The site on this anti-sigma factor antagonist, from Candidatus Schekmanbacteria, mixes oily side chains with hydroxyl-bearing and acidic ones across helices and loops. A binder must cover the oily parts without stranding polar groups away from water.

Target sequence: MEELNKIKKSKQGIFSIVSVSDAIVEDVASEFQKAVSESLERGEVKIILDLTSVPFISSKGLEILLEMHKESQKKGGGIKIASPSEICVDIFYATHLANSLEIYSDIESARRSFL

Starting minibinder, 90 residues: MSRRLRRRLEARKREFLERLREDARREAARRGLEVDSERFRRLFEEAMARVARILDKLMDLVPSEEEYVSRLEAIYGADMRIILVEVASD

In silico complex, binder last:
């Protein structure tokens, strides 16, 4: 309850890094939404979503991701994707969500794209 | 992965694709697409093939039939979107 076991947040300069350590389904998707919403409330609108340890993302996860990305953009930022798994990349491209999301091979590349 | 597990996962994939095919065609028709046209049939089969490939890759991520079924249900909406976006493209 008090601690997010699957979601970790950190800062690197002006960016908020949100790392997820499990498949983005059901409860994990809800905790991801909460974590991003909290960052946006603090004015941390430039967000890197670290998917290094995320083997899968559900339809609910995709909906939440896009919703949070749009909210971040309205506040002058956005969510950039780092290190997605092969299946997550396939899903992003086949659903045409890659047209709305910037996808990078690692966090450093995503960080540089904000500069 | 064992041959027996692979065969069970293939059966579950086949069942899921049959259901998805029916639902997606019905939804496309409901949206006013010409579901009997040659263009629709080609795009629809290409989209179904892309979904099948994703489901094949998903087999490598699961330790059991039960987990595979759970993941199939979790991706259903994304798979529907894959099909509907493709068949509606110009």
């Amino acid at each position: 309850m008090e601690e997010l076991n699957k979601i970790k947040k950190s800062k690197q300069g002006i960016f908020s890094i949100v790392s997820v350590s499990d498949a983005i389904v059901e409860d994990v998707a809800s905790e991801f939404q909460k974590a991003v919403s909290e960052s946006l409330e603090r004015g941390e609108v430039k967000i890197i979503l670290d998917l290094t340890s995320v083997p899968f993302i559900s339809s609910k996860g995709l909906e939440i991701l896009l919703e949070m990305h749009k909210e971040s953009q309205k506040k002058g930022g956005g969510i950039k994707i780092a290190s997605p798994s092969e299946i997550c990349v396939d899903i992003f491209y086949a659903t045409h969500l890659a047209n709305s999301l910037e996808i990078y091979s690692d966090i450093e590349s995503a960080r540089r794209s904000f500069l | 992965m064992s041959r027996r597990l692979r065969r069970r996962l293939e059966a579950r994939k086949r069942e899921f694709l049959e259901r998805l095919r029916e639902d997606a065609r019905r939804e496309a028709a409901r949206r006013g697409l010409e579901v009997d046209s040659e263009r629709f049939r080609r795009l629809f089969e290409e989209a179904m093939a892309r979904v099948a490939r994703i489901l094949d890759k998903l087999m490598d991520l699961v330790p059991s039939e039960e987990e595979y079924v759970s993941r199939l249900e979790a991706i259903y909406g994304a798979d529907m979107r894959i099909i509907l976006v493709e068949v509606a493209s110009d």

The binder faces the site with its second and third helices. Each mutant carries swaps in the binder and is compared with the parent sequence, the best design so far. All structures and outcomes come from computation, not from laboratory measurement.

## Mutant 1

Binder I54 packs against target D90, R71 lies on target F56, and Y76 grazes target S59. Suppose I54L + R71E + Y76F were present. Would the design become a poorer binder?

Prediction: Yes, a poorer one. No reliable bound structure emerges, and the swaps cannot be judged separately. The parent stays.

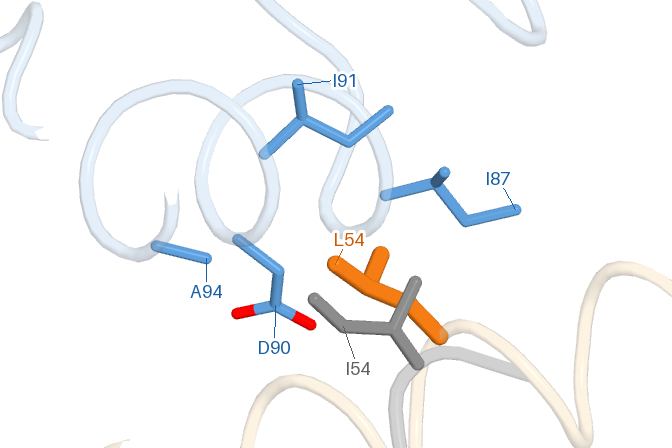
I54L near target I87, D90, I91 and A94, with the old side chain gray, the new one orange and target residues blue. Throughout, dashed lines are the polar contacts of just the one model drawn; the discussion ignores those that don't recur across predictions.

## Mutant 2

Binder A78, in the third helix, hydrogen-bonds through its backbone to target S59. Does A78G hurt binding?

Prediction: Yes, it hurts, leaving the placement uncertain. Glycine keeps the backbone groups but may loosen the helix that positions them. The swap is dropped.

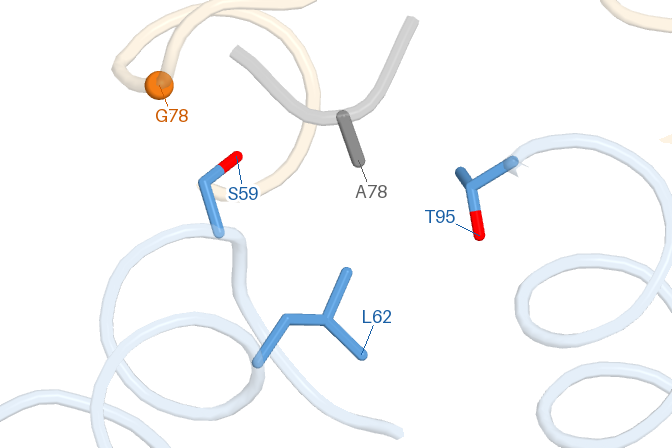
A78G overlaid on the parent's pose, near target S59, L62 and T95.

## Mutant 3

One turn along, binder I82 rests on target A94 and T95. Is the interaction likely to be reinforced by I82Y?

Prediction: No, likely undermined, with no dependable pose. Tyrosine's long, polar-tipped ring may fit poorly here. I82 stays.

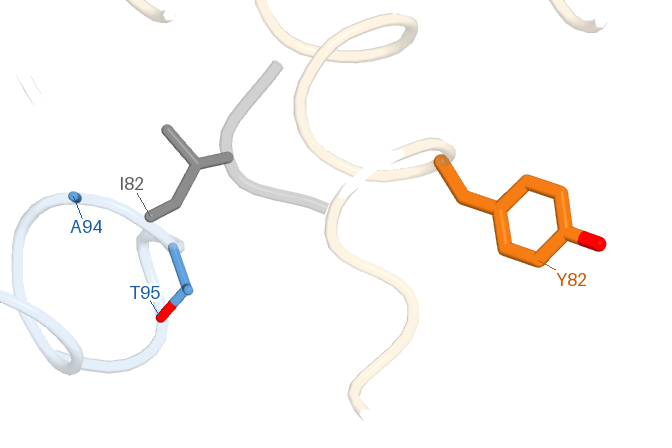
I82Y overlaid on the parent's pose, beside target A94 and T95.

## Mutant 4

Binder R41 and L43, in the second helix, make no lasting target contact. With R41E + L43K, would the design bind more poorly?

Prediction: No, better. Neither new residue engages the target, and binder A74 loses its packing on target F56, so contacts do not explain the gain. This becomes the parent sequence.

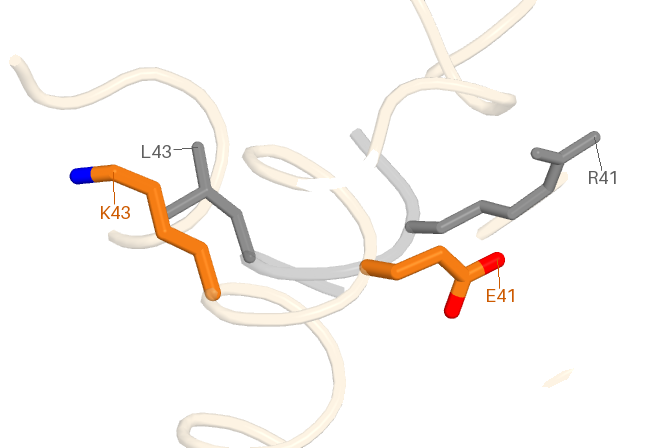
R41E + L43K, with no target residue near enough to draw.

## Mutant 5

Binder R71 touches target F56 and I82 touches target A94 and T95, while R81 packs on target T95 and hydrogen-bonds to its backbone. Does R71L + R81Q + I82L hurt binding?

Prediction: Yes, badly, and no convincing complex forms. Shorter glutamine might miss the hydrogen bond, but either leucine could also be responsible. None is kept.

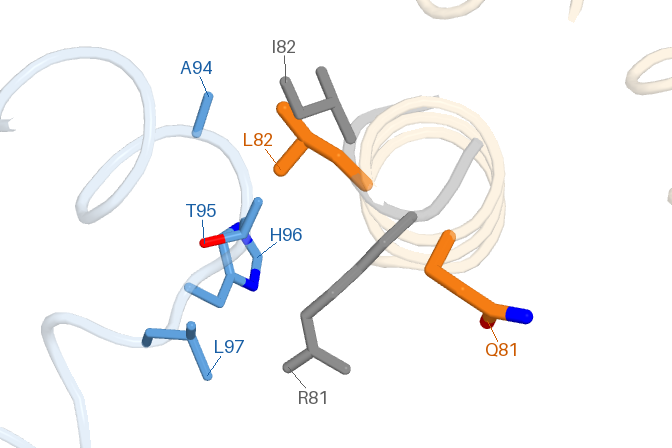
I82L and R81Q overlaid on the parent's pose, near target A94, T95 and H96.

## Mutant 6

Binder K57 forms salt bridges with target E86 and D90, while A78 and R81 hydrogen-bond to target S59 and T95, respectively. Is K57V + A78Q + R81L likely to reinforce the interaction?

Prediction: No, likely much undermined, with no trustworthy pose. Valine cannot form salt bridges, nor leucine a side-chain hydrogen bond, though neither loss is tested alone. The parent stands.

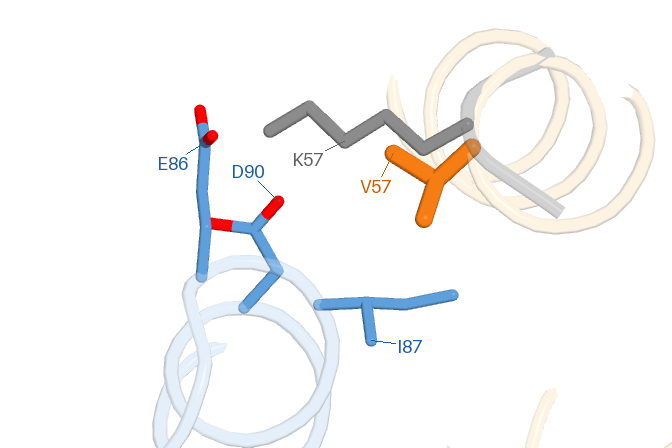
K57V overlaid on the parent's pose, near target E86, I87 and D90.

## Mutant 7

Binder L58 sits against target F56 and I87, and I82 against target A94 and T95. Suppose L58Y + I82V were present. Would binding be poorer?

Prediction: Yes, far poorer, and the placement is unresolved. Tyrosine may crowd an oily patch, or valine may fall short of its partners. Both are discarded.

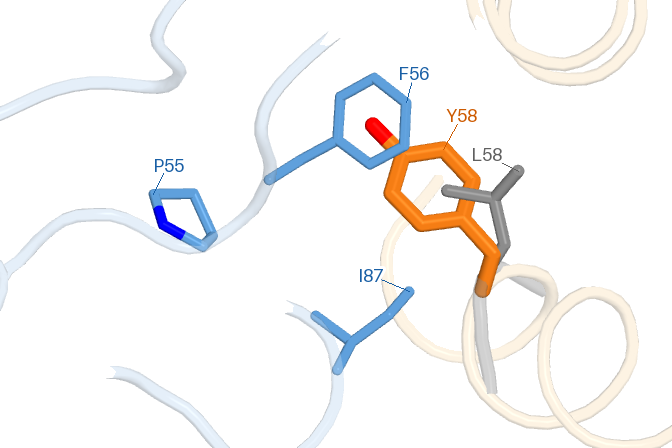
L58Y overlaid on the parent's pose, near target P55, F56 and I87.

## Mutant 8

Binder A74 makes backbone hydrogen bonds with target S59. Does A74D hurt binding?

Prediction: No, it helps. D74 keeps those bonds and packs against target F56 and S58. The added contact plausibly outweighs repulsion from the nearby target E26. D74 joins the parent sequence.

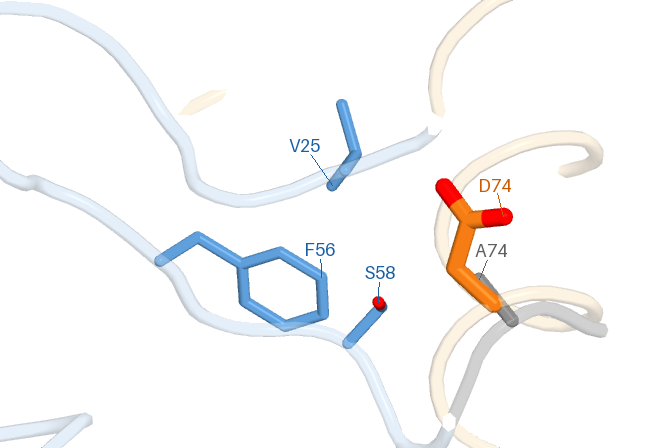
A74D beside target V25, F56 and S58.

## Mutant 9

Binder L58 contacts target F56 and I87, and A78 now packs on target S59 as well as bonding to it. Is the interaction likely to be reinforced by L58M + A78H?

Prediction: No, likely severely undermined, without a credible pose. Histidine may be too bulky so near the target, although flexible methionine could contribute. Neither is retained.

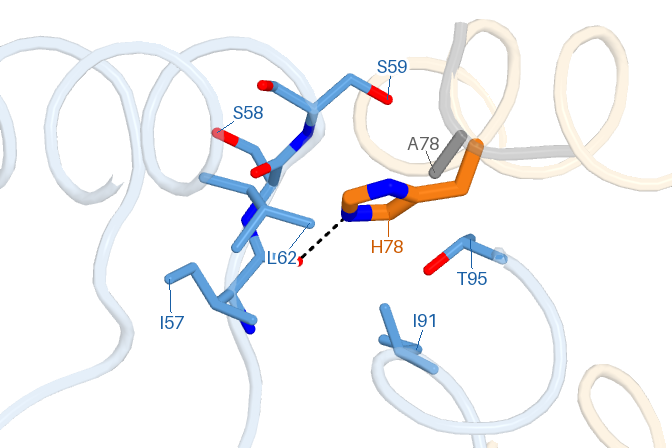
A78H among target S58, S59, L62, I91 and T95.

## Mutant 10

Binder R50 brushes target A94, I54 packs on target I87, D90 and I91, and D74 meets target F56, S58 and S59. Would R50E + I54V + D74N make a poorer binder?

Prediction: Yes, a far poorer one, with no settled pose. Asparagine removes the repulsion from target E26, but any benefit may be outweighed by reduced packing at 54 or the charge reversal at 50. The parent is unchanged.

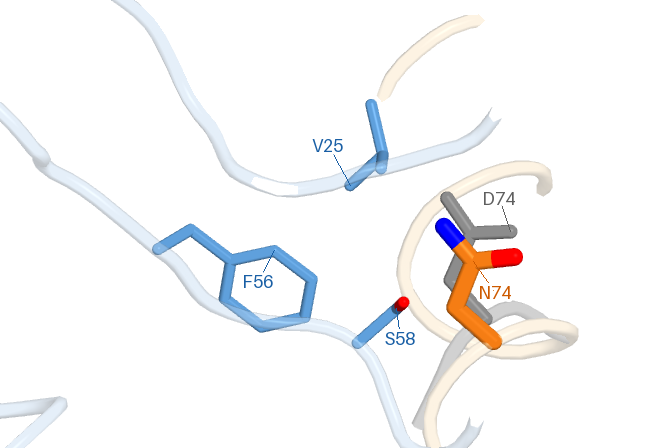
D74N overlaid on the parent's pose, near target V25, F56 and S58.

## Mutant 11

Binder G77 hydrogen-bonds through its backbone to target S59, and R81 bonds to the backbone of target T95. Does G77Y + R81H hurt binding?

Prediction: Yes, greatly, and the docking is unreliable. A ring replacing glycine could obstruct close approach, and histidine lacks arginine's reach. Both are set aside.

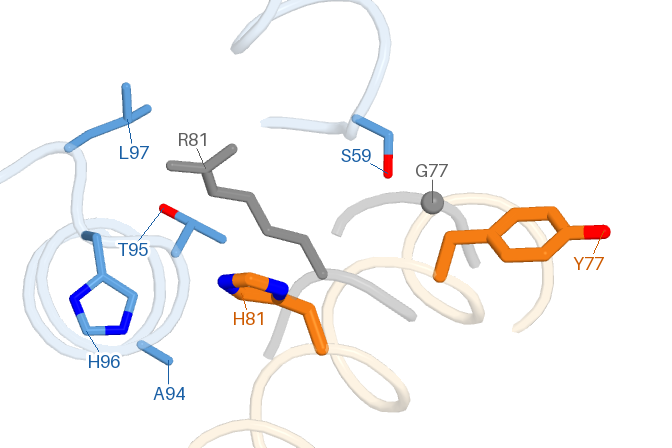
R81H and G77Y near target S59, A94, T95 and H96.

## Mutant 12

Binder G77 bonds to target S59, and V85 leans on target H96. Is G77K + V85R likely to reinforce the interaction?

Prediction: No, likely much undermined, with no clear bound arrangement. Either long, charged side chain may be hard to accommodate. The parent stays.

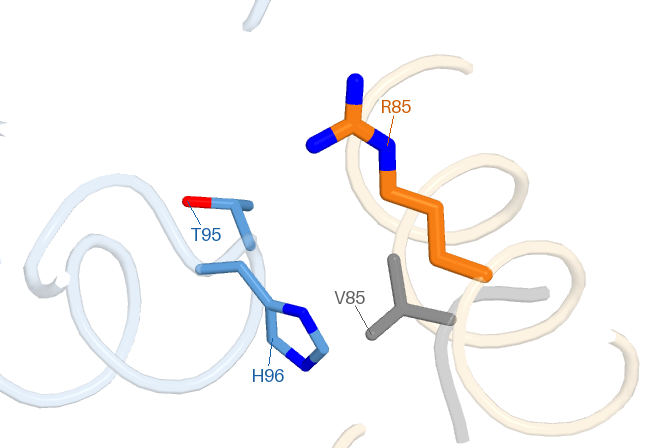
V85R beside target T95 and H96.

## Mutant 13

Binder A78 both packs on and hydrogen-bonds to target S59. Suppose A78T were present. Would the design bind more poorly?

Prediction: Yes, far more poorly, and no firm pose results. Threonine may bury a hydroxyl without supplying a partner for it. A78 remains.

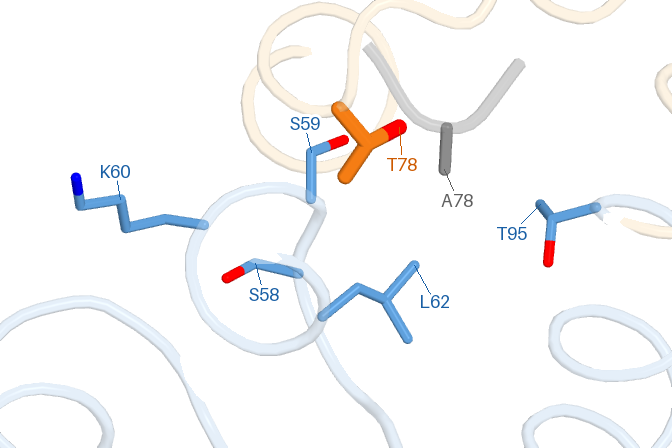
A78T overlaid on the parent's pose, near target S58, S59, L62 and T95.

## Mutant 14

Binder R71 contacts target F56, Y76 skims target S59, and V85 touches target H96. Does R71L + Y76T + V85W hurt binding?

Prediction: Yes, severely, leaving the complex ill-defined. Tryptophan may be oversized at 85, but the other swaps are not isolated. All are dropped.

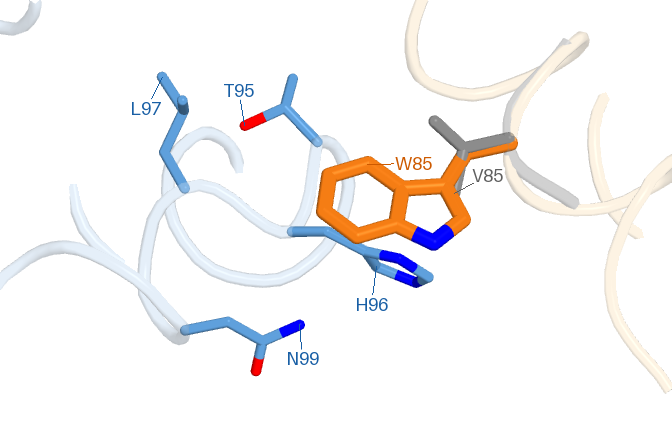
V85W overlaid on the parent's pose, near target T95, H96 and L97.

## Mutant 15

Binder R71 lies against the ring of target F56. Is the interaction likely to be reinforced by R71W?

Prediction: Yes, likely reinforced. W71 covers target P55 as well as F56, probably because its broad, flat ring suits both. Binder K57 gains contact with target I87, and D74 with target V25. Meanwhile, binder I54 and L61 lose target I87, and D74 loses its bond to the backbone of target S59. W71 is carried forward.

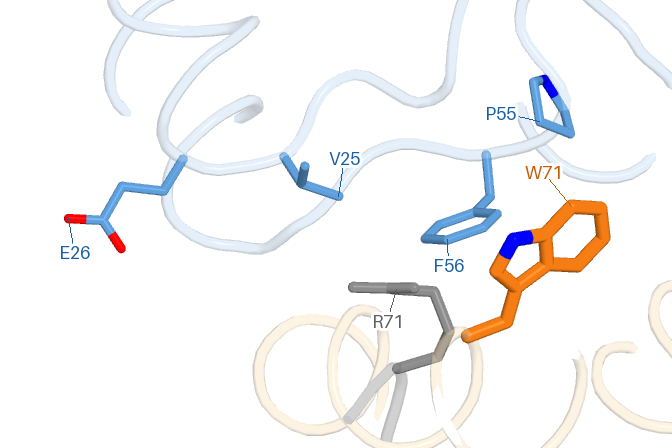
R71W near target V25, E26, P55 and F56.

## Mutant 16

Binder R12, in the first helix, has no steady target contact, and A78 now only grazes target I57, S58, S59, L62 and T95. Would R12A + A78V make a poorer binder?

Prediction: No, about as good as before. V78 packs on target S58, S59 and I91, while A12 stays uninvolved. Valine resembles threonine in shape, suggesting that polarity is the trouble in A78T, though the parents differ. Neither swap is adopted here.

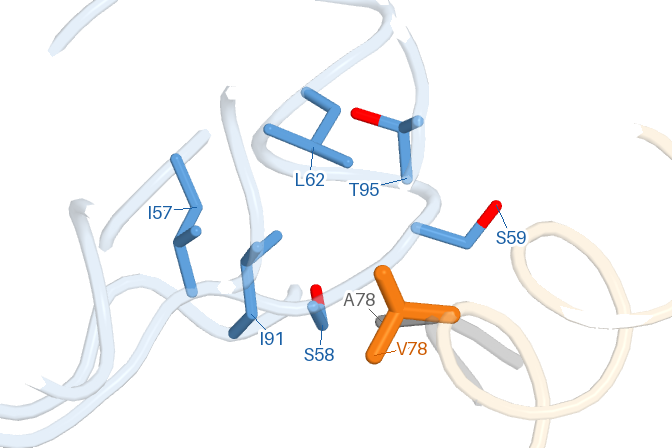
A78V among target S58, S59, L62, I91 and T95.

## Mutant 17

Binder E67, in the third helix, makes no persistent target contact. Does E67R hurt binding?

Prediction: Yes, badly, with no dependable pose. The contacts offer no explanation, and the parent stands.

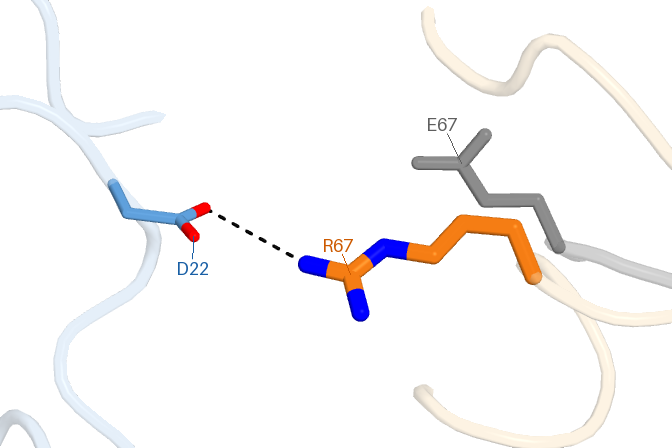
E67R with target D22.

## Mutant 18

Binder E67 has no regular partner, A78 lightly touches the surface around target S59, and V85 packs on target H96. Is E67R + A78V + V85T likely to reinforce the interaction?

Prediction: Yes, likely reinforced. V78 packs on target S58, S59 and I91, T85 keeps target H96, and binder L61 gains contact with target P55. R67 has no steady contact. Threonine may suit the polar histidine, but no swap earns sole credit, and E67R's harm when alone suggests that context matters. All three are kept.

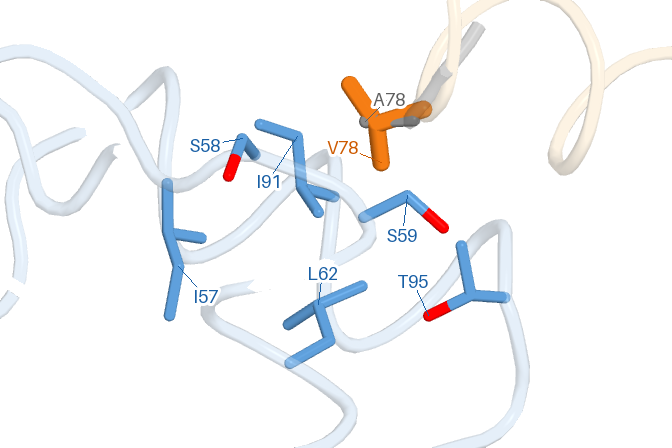
A78V near target I57, S58, S59, I91 and T95.

## What the predictions favor

The best design carries R41E + L43K + E67R + R71W + A74D + A78V + V85T. It is predicted to bind far better than the start, with a confidently modelled interface.

Final sequence: MSRRLRRRLEARKREFLERLREDARREAARRGLEVDSERFERKFEEAMARVARILDKLMDLVPSEERYVSWLEDIYGVDMRIILTEVASD

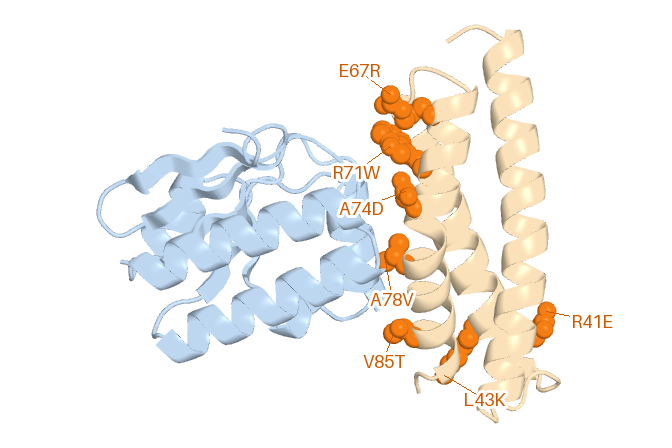
The final complex, with the target pale blue, the binder pale orange and side chains changed from the start as orange spheres.

The predictions favor nonpolar cover around target P55, F56 and I87: tryptophan at binder 71, supported by L58, L61 and I75. Aspartate at binder 74 reaches target V25 and F56. Binder K57 supplies positive charge for target E86 and D90, with I54 packing alongside.

Near target S58, S59 and I91, binder 78 suits a compact nonpolar side chain, alanine or valine, next to G77. Further along, binder R81, I82 and T85 meet target T95, A94 and H96, respectively.

Single swaps argue against glycine or threonine at binder 78 and tyrosine at 82. Bulk at 77 or 85 and loss of K57 or R81 also look unfavorable, though that evidence comes only from combined swaps.